Side-chain changes in a minibinder against archease

The target was the protein archease: MKTYELIDHTADVGVKAYGKTISEAFENAAKGMFDIITDSSEIENIGQYIIELEAPDLEQLLVDFLSDLLFLNSAKNLVFGFFKVELDEKNNKLAAKIFGEKFNISKHKAGAEIKAVTYHMLEVKNKKPFHVQVLFDI

Starting binder: MSDEDRAQLALMKKILAILDADPDISVEELEALVYAEAKRLGLEDDYKGYRYGLRRYRRRARDRRARRQ

Folding the sequences together gives this model.
């Protein structure tokens, strides 16, 4: 079953991600983002990290979630392969457990560098079929 | 949640708070403030030389603010 697809739109790259719930769509968007970053390298999910966020809406939660992952990627030299996202939709809160390892050039490929998660063509569909869409500045 | 996890979350919140107060802060000044806070939290070894990640955070803060306006 397709969990995400890459979007190549002019000078942008991005992810359209699907799920059985909106939380799963968030998880699959993060997976797609790291497949771009690591050129789909195999990632061992041996380290655990957490993210906690509050935002005005689901669109901002998605951007903030992916942006926090990019921060950990650059600050701690980490790549992530598994994501467990819990959304409190009533209060617009997100809690996530994220799993991965240190980037290792002997093991991982360097894919595209993502400079920013953008608001361009940003979409969160919180009804079946659940999906999100996000574009990245490369 | 471990004490390290709490420290990391606190640092990330502090970075956004600094940027909310001064979204035009230079990356050099931001780096100095963030490193001082990381040192206070026992995280300094992870944040030495992390200027690239701080540029991403600054752009994120500016973009987030622009969206609300």
């Amino acid at each position: 079953m397709k969990t995400y697809e890459l979007i190549d739109h002019t000078a942008d790259v991005g992810v359209k991600a699907y799920g059985k719930t909106i939380s799963e769509a968030f998880e699959n968007a993060a997976k797609g983002m790291f497949d771009i970053i690591t050129d789909s390298s195999e990632i061992e999910n041996i380290g655990q990290y957490i993210i906690e966020l509050e935002a005005p809406d689901l669109e901002q939660l998605l951007v903030d979630f992916l942006s926090d992952l990019l921060f950990l990627n650059s600050a701690k030299n980490l790549v992530f392969g598994f994501f467990k996202v819990e959304l409190d939709e009533k209060n617009n809160k997100l809690a996530a457990k994220i799993f991965g390892e240190k980037f290792n050039i002997s093991k991982h490929k360097a894919g595209a560098e993502i400079k920013a998660v953008t608001y361009h063509m940003l979409e969160v569909k919180n009804k079946k079929p659940f999906h999100v869409q996000v574009l990245f500045d490369i | 949640m471990s004490d390290e996890d709490r420290a990391q979350l606190a640092l990330m919140k502090k970075i956004l708070a600094i940027l909310d107060a001064d979204p035009d802060i230079s990356v050099e000044e931001l780096e100095a403030l963030v490193y001082a806070e990381a040192k206070r939290l026992g995280l300094e070894d992870d944040y030495k030389g992390y200027r690239y990640g701080l540029r991403r955070y600054r752009r994120r803060a500016r973009d987030r603010r622009a969206r609300r306006q």

All structures and binding outcomes described here were computed, not measured.

Design 1. Q8K/Y50F was predicted to weaken binding relative to the starting binder, which remained the incumbent. Binder Q8, in helix 1, had rested against target L72, and binder Y50, in helix 3, against target A75. The variant could not be placed reliably, leaving the effects of the added charge and missing hydroxyl unresolved.

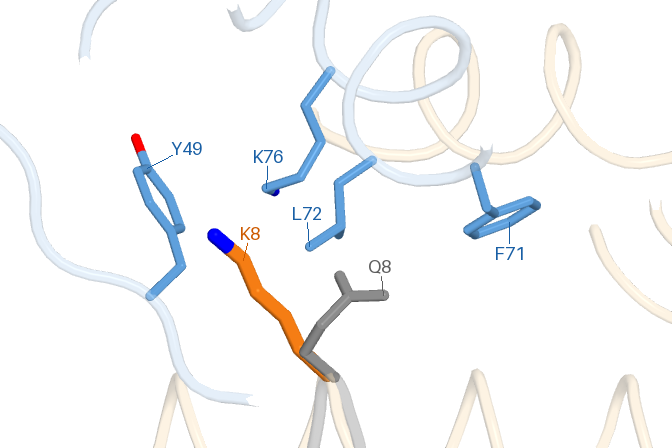
Q8K overlaid on the earlier pose near target F71, L72 and K76, with the old side chain gray, the new one orange and target residues blue. The close-ups each come from a single predicted structure, whose polar contacts are dashed; the text goes by what most predictions agree on, which may be fewer bonds.

Design 2. D63E/R67D, in helix 3, also came out behind in the prediction. Both original residues touched target Y119, and binder R67 formed a salt bridge with target D57 and a hydrogen bond with target Q60. No dependable pose emerged, but an acid facing target D57 may have turned attraction into repulsion.

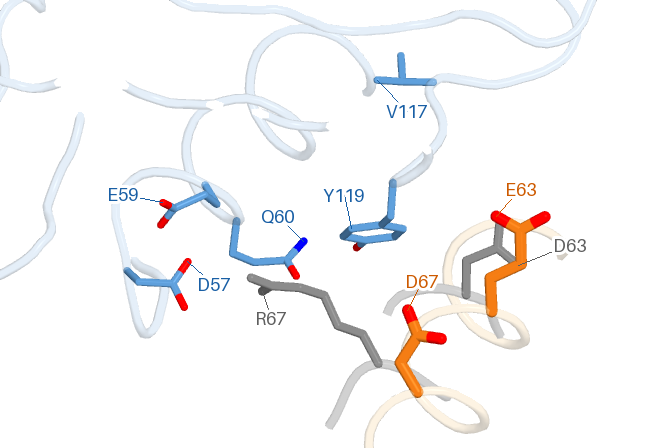
D63E/R67D overlaid on the earlier pose near target D57, Q60 and Y119.

Design 3. L16R/Y52R was a better predicted binder and became the incumbent. In helix 1, L16 had made no lasting contact, whereas arginine reached target L53 and paired with target D68. In helix 3, R52 still lay against target S74 and replaced the tyrosine's hydrogen bond to target E113 with a salt bridge. Either new charge pair could have helped, although binder R60 lost its own bridge to target D68.

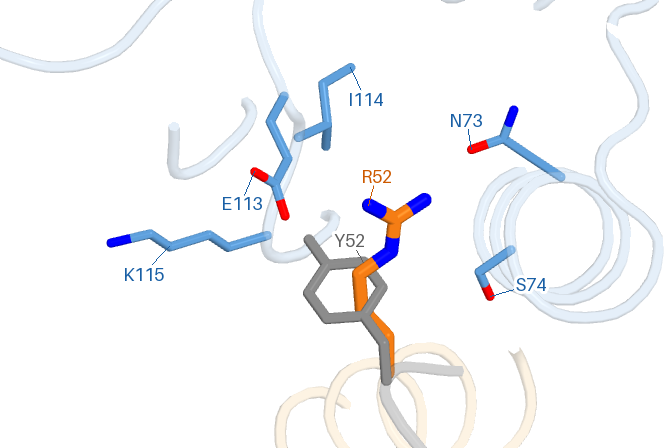
Y52R beside target S74, E113 and K115.

Design 4. L9W was predicted to weaken binding greatly. This helix 1 leucine lay across target strand residues I50, I51 and E52, and tryptophan lost the contact with I50. As the only mutation, it suggested that a broad, rigid ring fitted this strand less well than leucine.

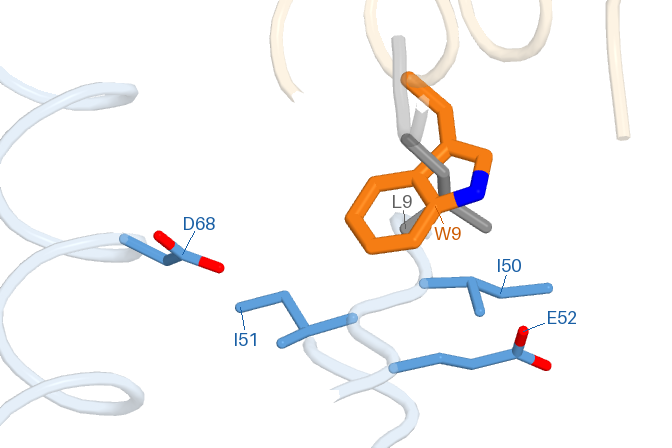
L9W against target I50, I51 and E52.

Design 5. M12L/R59Q gave a poorer predicted binder. From helix 1, M12 had touched target D68, F71 and L72, while the shorter leucine reached only F71. In helix 3, glutamine gave up R59's contact with target A116 and its salt bridge to target D137. Either loss of reach could have been responsible.

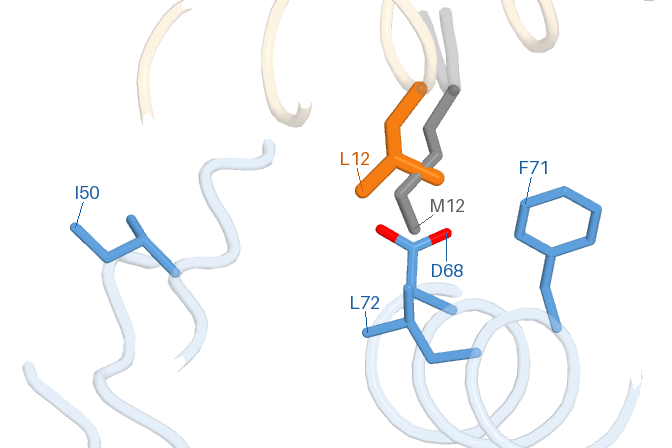
M12L near target D68, F71 and L72.

Design 6. D5Y/R16Y, both in helix 1, fell far behind in the prediction. Binder D5 had only grazed target I50, but R16 had met target L53 and paired with target D68. Removing that positive charge was a plausible cost, though the modelled pose was too uncertain to show what either tyrosine did.

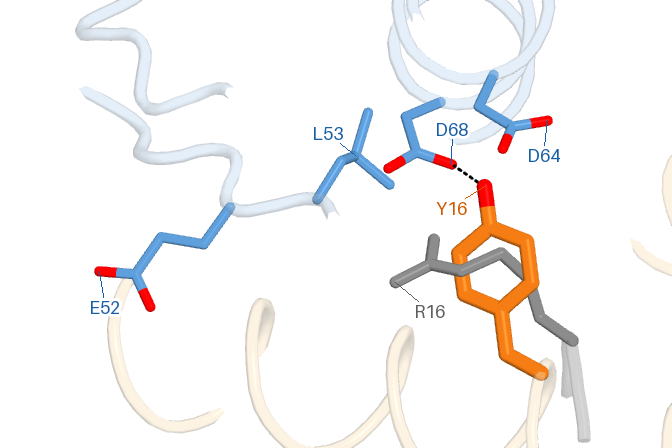
R16Y near target E52, L53 and D68.

Design 7. G53M/R56Y, in helix 3, weakened predicted binding. Binder G53 had hydrogen-bonded to target S74 through its backbone, and methionine added packing against target L70, F71 and S74. Tyrosine exchanged R56's hydrogen bonds to target L70, I114 and N73 for bonds to target S67 and V117. Binder R59 meanwhile lost target A116 and D137, so the added bulk may have disturbed neighboring contacts.

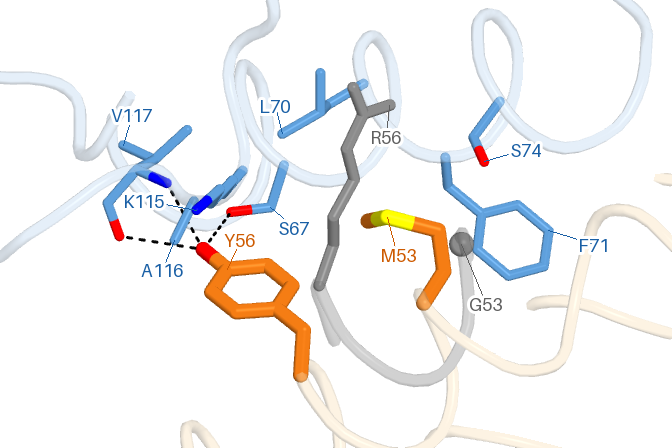
G53M/R56Y among target S67, L70, F71, S74 and V117.

Design 8. L54Y, in helix 3, was predicted to strengthen binding greatly and was carried forward. Both side chains merely brushed target F71. Nearby, binder Y50 moved from target A75 to K76, and binder R52 traded its salt bridge to target E113 for hydrogen bonds to the backbone of target S74 and A75. The tyrosine may have changed how the helix sat, but its own contacts did not explain the gain.

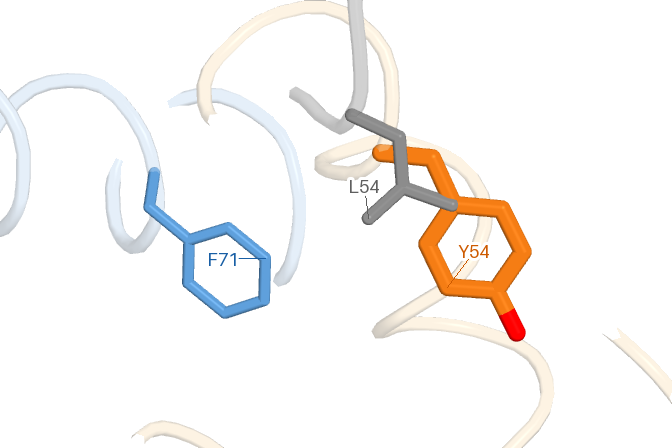
L54Y beside target F71.

Design 9. V27N/R56F came out ahead in the prediction and became the incumbent. Binder position 27, in helix 2, made no lasting target contact before or after. At binder position 56, phenylalanine gave up arginine's hydrogen bonds and lay against target L70, F71, S74 and K115. A nonpolar ring plausibly suited this partly hydrophobic patch, although its contribution was not separated from that of V27N.

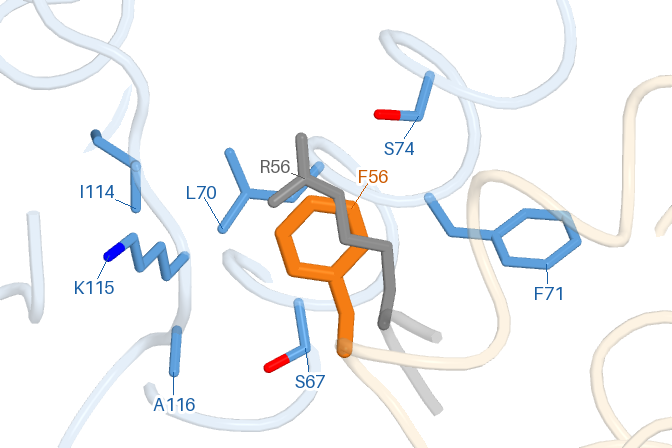
R56F among target L70, F71, S74 and K115.

Design 10. Q8V/M12K left predicted binding about unchanged, so the incumbent stayed. Valine lost Q8's hydrogen bond to target K76. Lysine kept M12's packing against target D68 and F71, lost target L72, and added a salt bridge to D68. Its slender, flexible chain may have stood in for methionine, with the charge pair offsetting the losses.

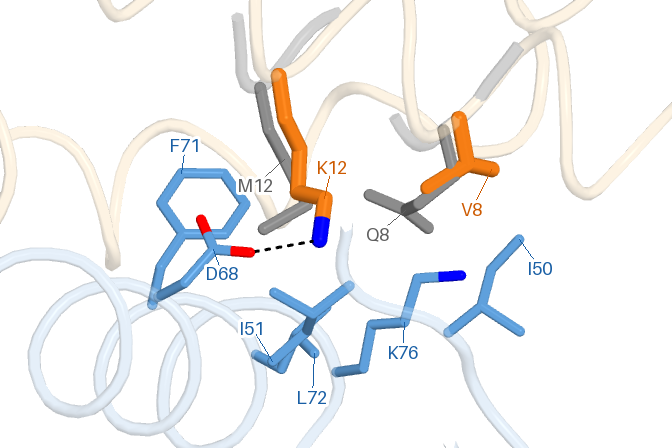
Q8V/M12K near target D68, F71, L72 and K76.

Design 11. M12Y/F56L was a much poorer predicted binder. Tyrosine kept methionine's partners and added a hydrogen bond to the backbone of target I50, but binder L9 lost target I51. Of the patch that F56 had covered, leucine retained only target L70. Crowding around helix 1, thinner packing from helix 3, or both could have accounted for the drop.

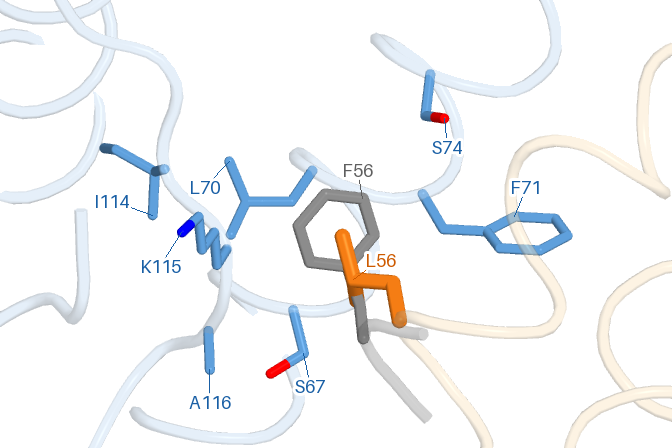
F56L near target L70, F71, S74 and K115.

Design 12. With Y50W/Y57Q, in helix 3, predicted binding weakened. Tryptophan stayed against target F71 but exchanged target A75 for K76. Glutamine preserved Y57's hydrogen bond to target D68 without the ring's packing against D68 and F71, and binder F56 also lost target F71. The hydrogen bond alone may have been insufficient, though Y50W could have shared the cost.

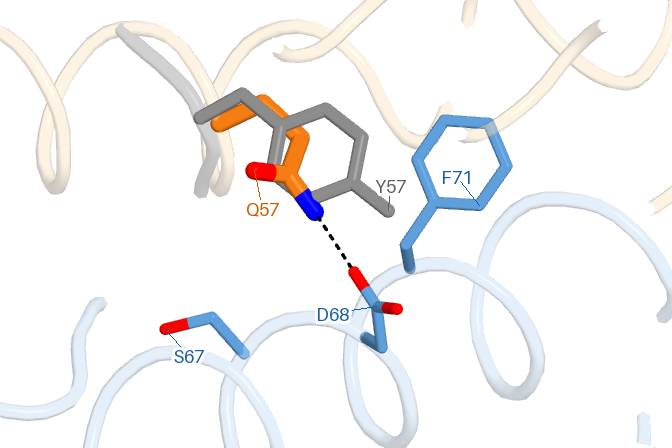
Y57Q beside target S67, D68 and F71.

Design 13. R59V/D63W finished about level with the incumbent in the prediction and was not kept. Valine maintained the contact with target A116 but could not form R59's salt bridge to target D137. Where D63 had touched only target Y119, tryptophan spread across target T118, Y119 and H120. The broader packing may have balanced the missing charge pair.

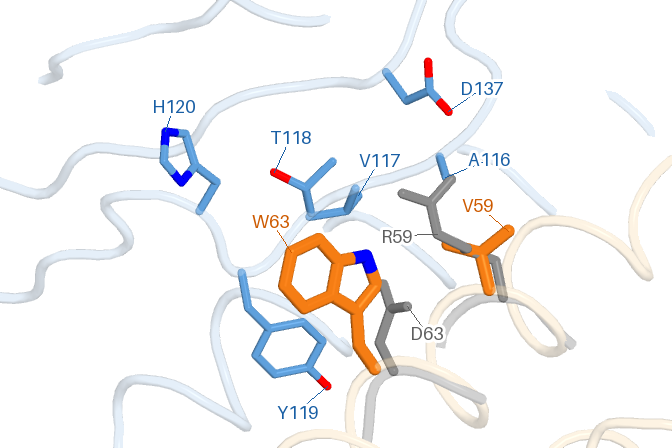
R59V/D63W near target A116, T118, Y119, H120 and D137.

Design 14. R52L/R55Y, in helix 3, trailed the incumbent in the prediction. Binder R52 had hydrogen-bonded to the backbone of target S74 and A75, whereas leucine bonded only to S74, through its own backbone. Tyrosine replaced R55's salt bridge to target E113 with packing against target K115. This polar edge of the site seemed better served by arginine at one or both positions.

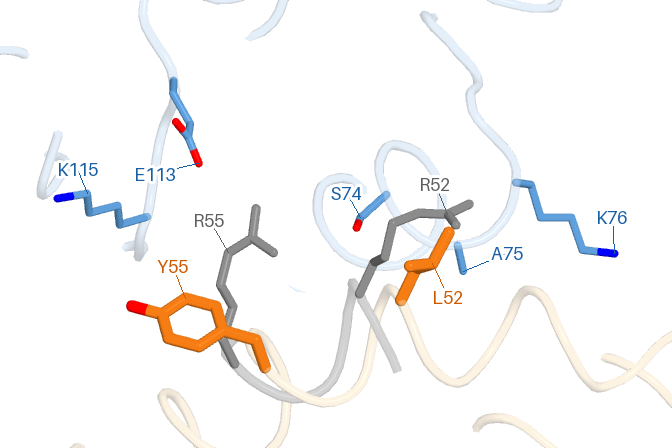
R52L/R55Y near target S74, A75, E113 and K115.

Design 15. D46E/F56I made little difference to predicted binding, and the incumbent was retained. Binder D46, in helix 3, had only skimmed target K76, and glutamate found no steady partner. Isoleucine kept F56's contacts with target L70 and F71, lost S74 and K115, and added S67. An aromatic ring therefore appeared dispensable here, perhaps because isoleucine still reached F71, as leucine in design 11 had not.

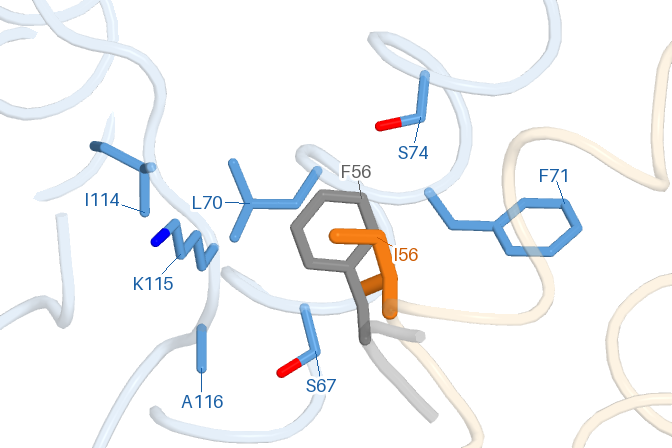
F56I beside target S67, L70 and F71.

Design 16. M12W/R59F was predicted to weaken binding sharply. Binder M12 had fitted against target D68, F71 and L72, and R59 had met target A116 and D137. No trustworthy pose was obtained. Phenylalanine could not preserve the salt bridge, but design 13 had tolerated that loss, so excess bulk at either position was another possible cause.

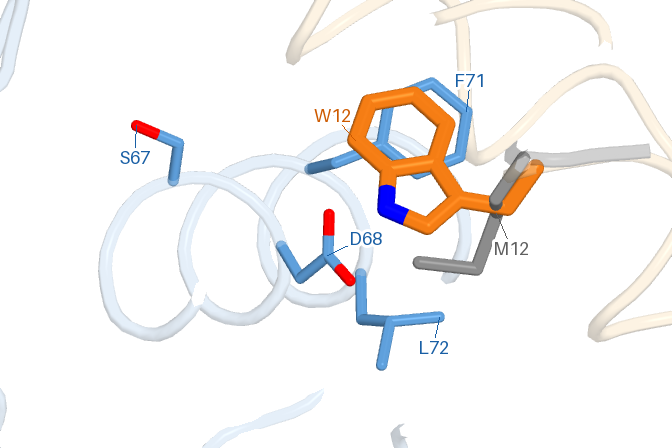
M12W overlaid on the earlier pose near target D68, F71 and L72.

The best design overall was design 9, carrying L16R/V27N/Y52R/L54Y/R56F. It was a far better predicted binder than the start, with a confidently modelled interface.

Final binder: MSDEDRAQLALMKKIRAILDADPDISNEELEALVYAEAKRLGLEDDYKGYRRGYRFYRRRARDRRARRQ

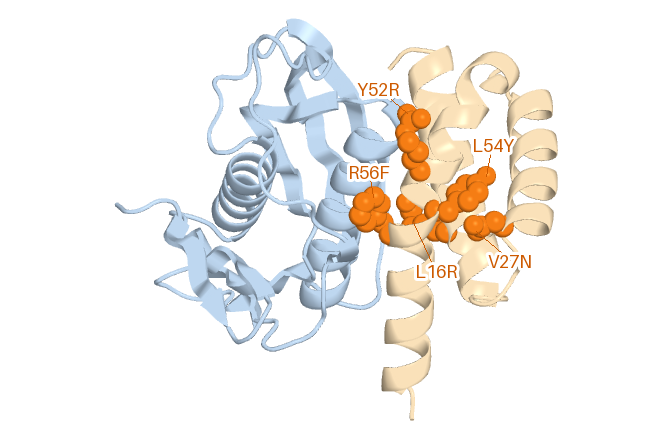
The final complex, with the target pale blue, the binder pale orange and side chains that differ from the start as orange spheres.

The predictions favored a nonpolar center, with binder M12, I15, Y50, F56 and Y57 gathered around target F71, and binder L9 on the target's I50 to E52 strand. Binder position 12 suited a slender chain, methionine or lysine, and position 56 suited phenylalanine or isoleucine. Tyrosine at binder position 54 gave the only gain traceable to a single mutation, despite little direct contact.

Around that center, the predictions favored arginines facing acids: binder R16 with target D68, R55 with E113, R59 with D137 and R60 with D64. Binder R52 supplied hydrogen bonds to the target backbone, and binder D63 and R67 covered target Y119. The clearest thing to avoid was tryptophan at binder position 9. Paired mutations argued, less decisively, against aromatics at binder position 12, removing the ring at 57, and giving up positive charge at 16, 52, 55 or 67.